# Shaping a helical minibinder against signal peptidase I

The target, signal peptidase I from an unclassified Streptomyces (possibly just one domain): MTSDNLPYESSLSINDGLRISTGNAEDPLFSPHGGWFVGGFLSNLSGLRRDSSLAVKWGVHKAGEMREEPSSSAIENSLAILISGVFKLQFPGESPTQVILSERGDYVLFGPGVQHVWTALNNSVIVTIRWHVPSSAALEGS

The starting binder, 65 residues long: SEEEELRAMIEEAYERLFQLRNQDDENNAKGNSAGSAAVQAEIEEAEMMLLMLMEMLEQVQQQQQ

Structure prediction before any mutation:
Amino acid sequence: MTSDNLPYESSLSINDGLRISTGNAEDPLFSPHGGWFVGGFLSNLSGLRRDSSLAVKWGVHKAGEMREEPSSSAIENSLAILISGVFKLQFPGESPTQVILSERGDYVLFGPGVQHVWTALNNSVIVTIRWHVPSSAALEGS
Amino acid sequence: SEEEELRAMIEEAYERLFQLRNQDDENNAKGNSAGSAAVQAEIEEAEMMLLMLMEMLEQVQQQQQ
């Protein structure tokens, strides 16, 4: 079935105007950034993608793909939203210790310091959004 | 200005942090546990640097207000 692969098909090319940017999050341009396509750290991208106060990732995972080593962020909240597939997150030492995202729109939101691992139980697509916790609120309490 | 300098340092530290996170993800995908442990230490250092810089920026902004 090659008719669906006509040059006009399916994906927007990257187009970064001053007030509107378009594209496809699976564009190879974002592969060196691990699938992050919005974030102030994306020094090689144009202004709207770079000036955001948050980071957004489009994560494409094959069935069986996993992160073995626990990770966390000391400084950010993390929101993971299931777009498609079935995706398991485990939070050692937390309650709940496990969350399975199985329906489109299922999400989990967790804070700084929460250790996690994950497994794609089938081919999955996850949107991840991260933003920092203000340091003055965390350090001073005032 | 101090504020502009701190913002530039924060941006640089975030760029390094996300580069390290990408390296950590690649190590984990390849099953390289030794590489992941070394990069995790660098990530912790980068996160501590970011926290310190963000604290300094907030103090500068409060003094100017």

The site consists largely of loops. On the target, Trp36, Phe41 and Ile75 offer nonpolar surface, while Arg67, Glu69 and Glu76 bring charge. The binder meets them with two helices.

All structures and binding outcomes here come from a model, not from measurement. Each trial alters the current lead, initially the starting binder, and is compared with it.

## The Arg67 edge and the nonpolar patch

### Trial 1

Problem: Binder Asn28, in the first helix, rests against target Arg67 and Glu69 and hydrogen-bonds to the Glu69 backbone. What does N28S do?

Solution: The change is predicted to be harmless, with no real gain, so the current lead stays. Ser28 keeps only the contact with Arg67, suggesting that the backbone bond contributes little.

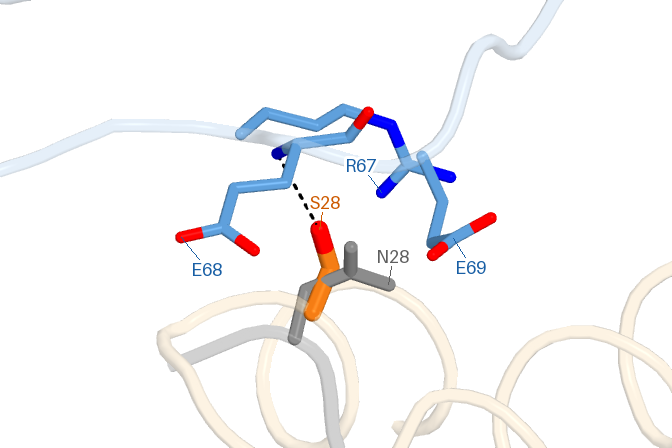
N28S beside target Arg67, Glu68 and Glu69; in close-ups, the old side chain is gray, the new one orange and the target's residues blue. Throughout, dashed lines are the polar contacts of just the one model drawn; the discussion ignores those that don't recur across predictions.

### Trial 2

Problem: Binder Phe18, in the first helix, lies against target Trp36 and Phe41. Binder Glu58, in the second, hydrogen-bonds to target Ser136. How do F18L and E58Q fare together?

Solution: The pair is predicted to be harmful and is dropped. The model cannot place this binder reliably. Leucine may fill the space beside the aromatic rings poorly, but this trial cannot separate the changes.

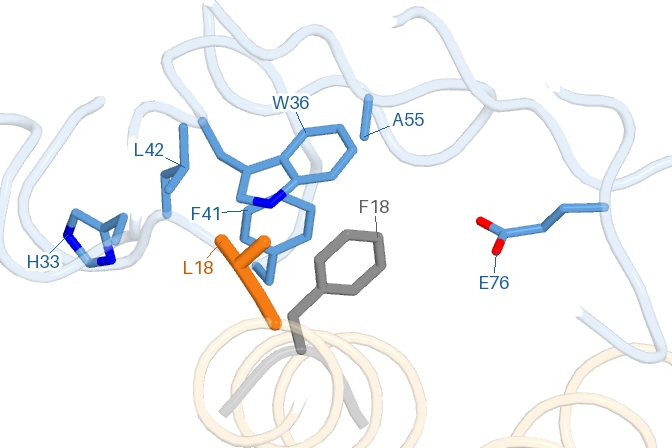
F18L among target Trp36, Phe41, Ala55 and Glu76.

### Trial 3

Problem: Binder Tyr14, in the first helix, touches target Phe41 and Ile75, while binder Met54, in the second, touches target His132. What follows from Y14W with M54Y?

Solution: Together they are predicted to be helpful, and both enter the current lead. Trp14 lies against Ile75 and Glu76, and Tyr54 keeps the His132 contact. Broader rings plausibly bury more surface, though either change could be responsible.

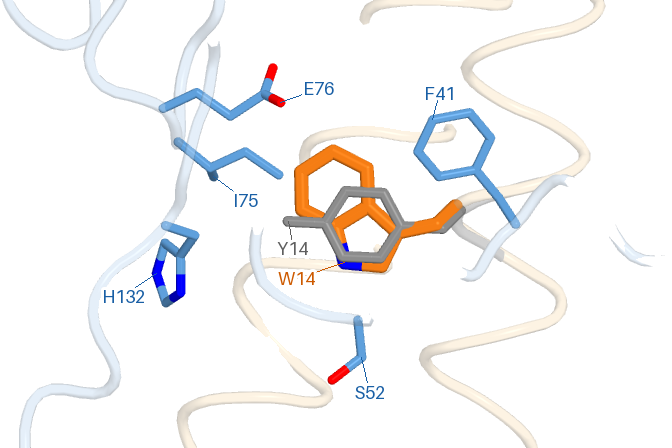
Y14W near target Phe41, Ile75, Glu76 and His132.

### Trial 4

Problem: Binder Phe18 now contacts target Trp36, Phe41 and Ala55. What happens with F18Q?

Solution: Glutamine is predicted to be helpful and is kept. It touches only Phe41. Meanwhile, binder Trp14 leaves target Ile75 and Glu76 for Gly39, Gly40 and Ala55, and binder Asn22 loses its packing against target His33. Removing the ring may give Trp14 room, or a polar tip may suit this spot near Glu76; the contacts do not settle it.

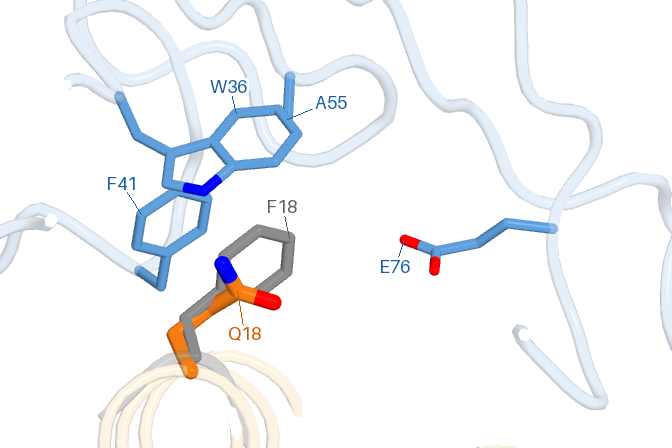
F18Q with target Trp36, Phe41, Ala55 and Glu76.

### Trial 5

Problem: Binder Gln18 leans on target Phe41. Binder Glu58 touches target Pro134 and hydrogen-bonds to Ser135 and Ser136. What comes of shortening both, with Q18N and E58T?

Solution: This combination is predicted to be very harmful and is discarded. No dependable bound arrangement emerges. Either shorter side chain might fail to reach its partners.

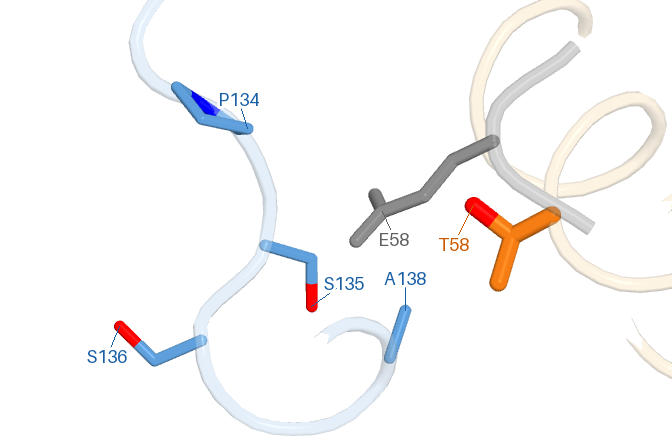
E58T near target Pro134, Ser135 and Ser136.

## The His33 loop and the Ala74 backbone

### Trial 6

Problem: Binder Gln18 still meets target Phe41, while binder Asn22, one turn along, only grazes target Pro32, His33 and Gly34. What is the effect of Q18Y with N22H?

Solution: The two are predicted to be helpful and join the current lead. Tyr18 nestles against target Trp36 and Phe41 and hydrogen-bonds to Glu76. His22 settles against Pro32 and His33, bonding to the Pro32 backbone. Binder Trp14 trades target Gly39, Gly40 and Phe41 for Ile75, Glu76 and His132. Both new rings combine packing with hydrogen bonding, which may explain their joint gain.

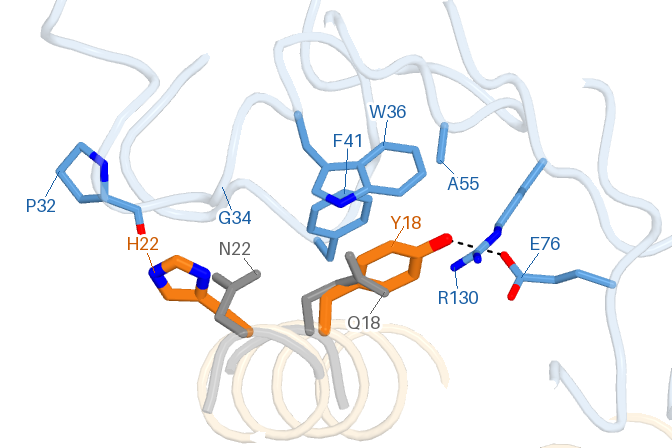
Q18Y and N22H amid target Pro32, Gly34, Trp36, Phe41 and Glu76.

### Trial 7

Problem: Binder His22 touches target Pro32 and His33 and bonds to the Pro32 backbone. Binder Glu47, in the second helix, touches target Ala74 and bonds to its backbone. How does the design respond to H22Y and E47Y?

Solution: The changes are predicted to be strongly harmful, and neither is retained. Tyr22 touches Pro32 and Gly34 without the hydrogen bond. Tyr47 bonds to target Ser72 and Ser73 and spreads across Ser73, Ala74 and Ile75. Those new contacts apparently cannot replace the original backbone bonds, though the blame cannot be divided.

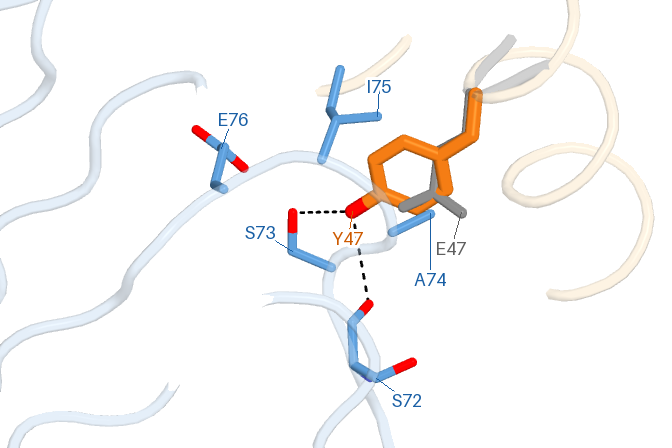
E47Y along target Ser72, Ser73, Ala74 and Ile75.

### Trial 8

Problem: Binder Asp24, in the first helix, forms a salt bridge with target Arg67 but sits near the like-charged Glu69. Binder Glu47 holds the target's Ala74 backbone. What do D24Y and E47V do?

Solution: The pairing is predicted to be very harmful, so the current lead stands. The binder's placement becomes uncertain. Tyrosine cannot form the salt bridge and valine's side chain cannot hydrogen-bond; either loss could outweigh any relief from repulsion.

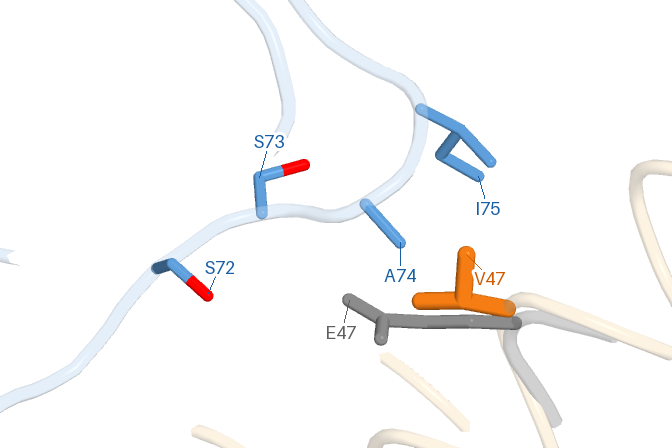
E47V, laid onto the earlier design's pose, beside target Ser73, Ala74 and Ile75.

## Around Glu76, Pro32 and Ile75

### Trial 9

Problem: Binder Glu11, in the first helix, brushes target Arg50. Binder Tyr18 contacts target Trp36 and Phe41 and bonds to Glu76. What results from E11D with Y18F?

Solution: These chemically modest changes are predicted to be severely harmful and are set aside. Asp11 just skims target Ser52. Phe18 keeps the aromatic contacts and adds Ala55, but has no hydroxyl for Glu76. That loss is a likely cause, consistent with glutamine outperforming phenylalanine earlier, although E11D may contribute.

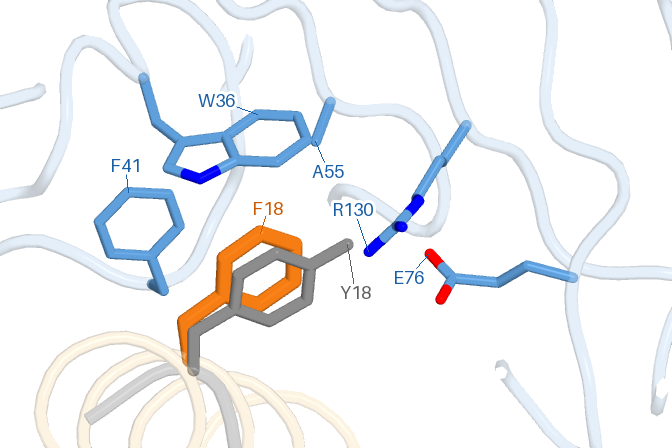
Y18F surrounded by target Trp36, Phe41, Ala55 and Glu76.

### Trial 10

Problem: Binder His22 sits against target Pro32 and His33, bonded to the Pro32 backbone. Binder Leu50, in the second helix, touches target Ile75. Where do H22P and L50V leave the design?

Solution: They are predicted to be very harmful and are not adopted. Pro22 touches target His33 and Gly34 without the bond, and Val50 still reaches Ile75. Binder Tyr18 gains contact with target Ala55, and binder Asp25 a salt bridge with target Lys57. The lost bond may outweigh these gains, and both proline and valine tend to destabilize helices.

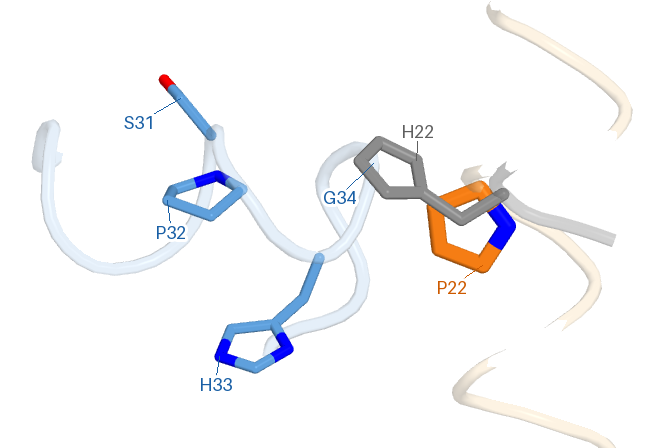
H22P facing target Pro32, His33 and Gly34.

### Trial 11

Problem: Binder Asn28 now touches just target Arg67, and binder Leu51, in the second helix, meets target Ile75. What about N28S with L51M?

Solution: This pair is predicted to be helpful and passes into the current lead. Both positions keep their partners. Binder Glu11 gains a salt bridge with target Arg50, while binder Ser33 and Gln40 hydrogen-bond to target Glu69 and the Pro70 backbone, respectively. Binder His22 loses its packing against target Pro32.

Since N28S made no difference earlier, flexible methionine may be letting the helices seat better. However, L51M is never tested alone.

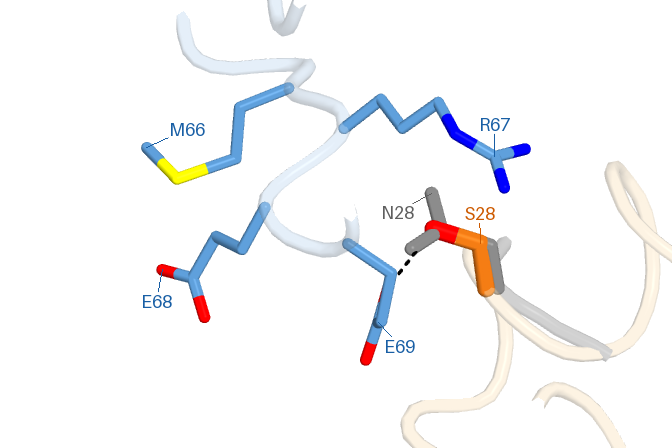
N28S next to target Met66, Arg67, Glu68 and Glu69.

## The Glu69 loop and the second helix

### Trial 12

Problem: Binder Ser33, early in the second helix, hydrogen-bonds to target Glu69. What does S33K bring?

Solution: Lysine is predicted to be harmless but no improvement, so serine stays. Lys33 forms a salt bridge with Glu69. Binder His22 regains its packing against target Pro32, while binder Ser28 loses target Arg67. Water may compete for this charge pair, leaving little net benefit.

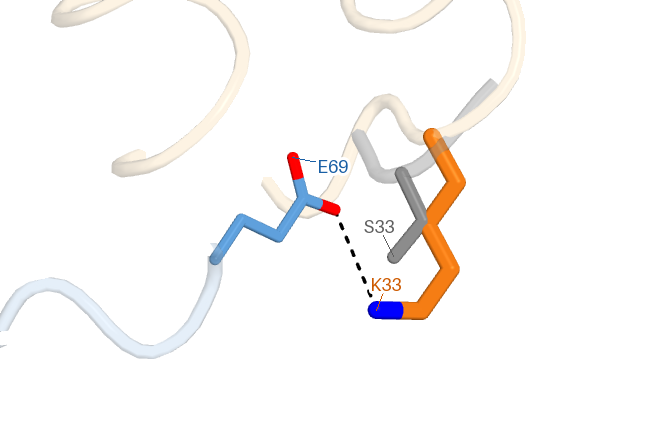
S33K opposite target Glu69.

### Trial 13

Problem: Binder Lys30, late in the first helix, has no lasting target contact, while binder Ser33 bonds to target Glu69. How do K30Q and S33K perform together?

Solution: Again the result is predicted to be harmless, and the current lead is unchanged. Gln30 finds no steady partner, and Lys33 scarcely reaches Glu69. Neither position appears to carry much of the interface.

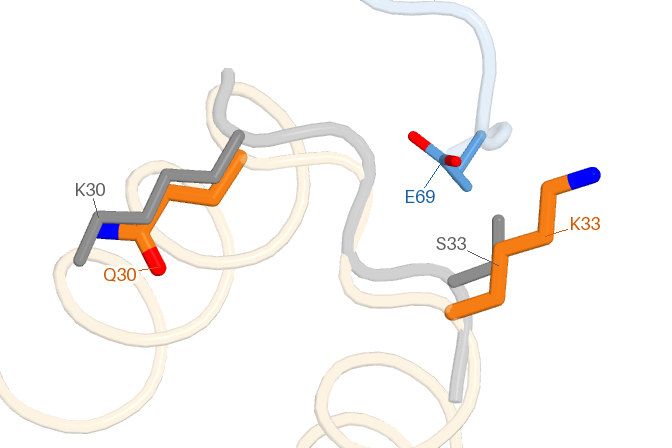
S33K and K30Q with target Glu69.

### Trial 14

Problem: Binder Glu47 touches target Ala74 and hydrogen-bonds to its backbone. What happens when E47R reverses the charge?

Solution: On its own, this change is predicted to be very harmful, and it is rejected. The model finds no trustworthy placement. Glutamate can accept a bond from a backbone NH, whereas arginine's side chain is a donor. A need for a well-placed carboxylate would also fit the tyrosine and valine results.

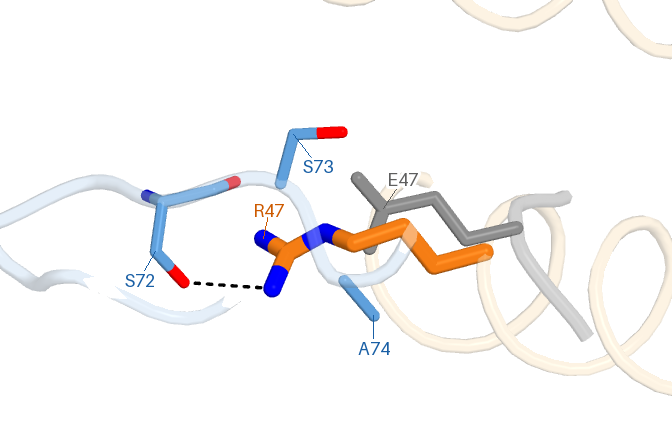
E47R by target Ser72, Ser73 and Ala74.

### Trial 15

Problem: Binder Glu58 now only skirts target Ser135 and Ser136. What does E58Q do alone?

Solution: Removing this charge is predicted to be harmless, without benefit, and Glu58 remains. Gln58 makes no persistent contact. Position 58 seems peripheral here, which casts suspicion on position 18 in trials 2 and 5, although Glu58 was more engaged in those designs.

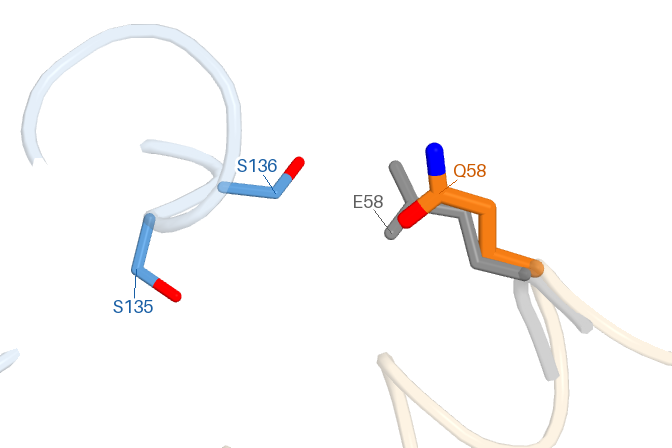
E58Q near target Ser135 and Ser136.

## The charges at Arg67 and Glu69

### Trial 16

Problem: Binder Asp25, in the first helix, forms a salt bridge with target Arg67. How does D25L fare?

Solution: Leucine is predicted to be harmful, so aspartate stays. Leu25 lies only loosely near target Lys57, Arg67 and Trp118. Binder Ser28 also loses target Arg67, and binder Ser33 its bond to target Glu69. The salt bridge probably steadies this whole edge.

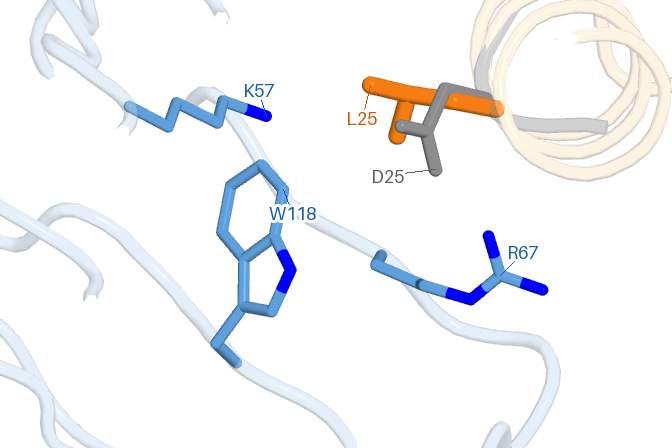
D25L among target Lys57, Arg67 and Trp118.

### Trial 17

Problem: Binder Ser33 bonds to target Glu69, and binder Gln40, also in the second helix, to the target's Pro70 backbone. What follows from S33K with Q40R?

Solution: The combination is predicted to be harmless, with no advantage, and is not kept. Arg40 forms a salt bridge with Glu69, leaving Lys33 without a steady partner. Binder His22 again gains packing against target Pro32, and binder Ser28 loses target Arg67. Exchanging polar contacts here seems an even trade.

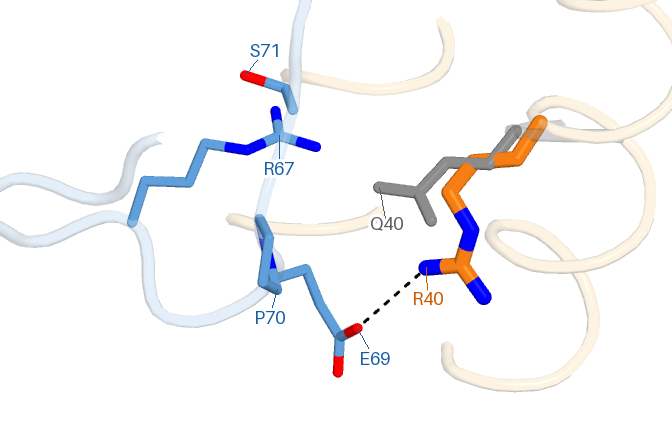
Q40R alongside target Arg67, Glu69, Pro70 and Ser71.

## What this target wants

The best design comes from trial 11 and carries Y14W, F18Y, N22H, N28S, L51M and M54Y. It is predicted to be a large improvement on the start, with a confidently modelled interface.

Its sequence: SEEEELRAMIEEAWERLYQLRHQDDENSAKGNSAGSAAVQAEIEEAEMMLMMLYEMLEQVQQQQQ

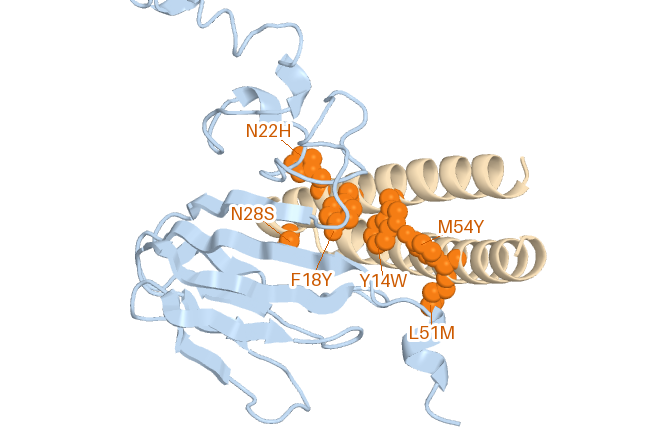
The whole final complex, with the target pale blue, the binder pale orange and side chains that differ from the start as orange spheres.

The predictions favor a nonpolar center, with binder Trp14, Leu50 and Met51 around target Ile75, and binder Tyr54 against target His132. Binder position 18 seems to want reach and a polar tip: tyrosine covers target Trp36 and Phe41 while bonding to Glu76. Histidine at binder position 22 suits the target's Pro32 backbone. These preferences rest mostly on paired changes.

The clearest single-change evidence for keeping residues concerns binder Glu47, at the target's Ala74 backbone, and binder Asp25, at target Arg67. Binder Asp24 also pairs with Arg67, and binder Glu11 with target Arg50. Binder Glu15 bonds to target Ser43, and binder Arg21 to target Ser73 and Glu76, but neither is tested.

The predictions discourage arginine or hydrophobic replacements at binder position 47, leucine at 25 and, less certainly, tyrosine or proline at 22 and shorter or purely nonpolar side chains at 18. Binder positions 28, 30, 33, 40 and 58 tolerate some polar substitutions, but adding positive charge near target Glu69 brings no predicted gain.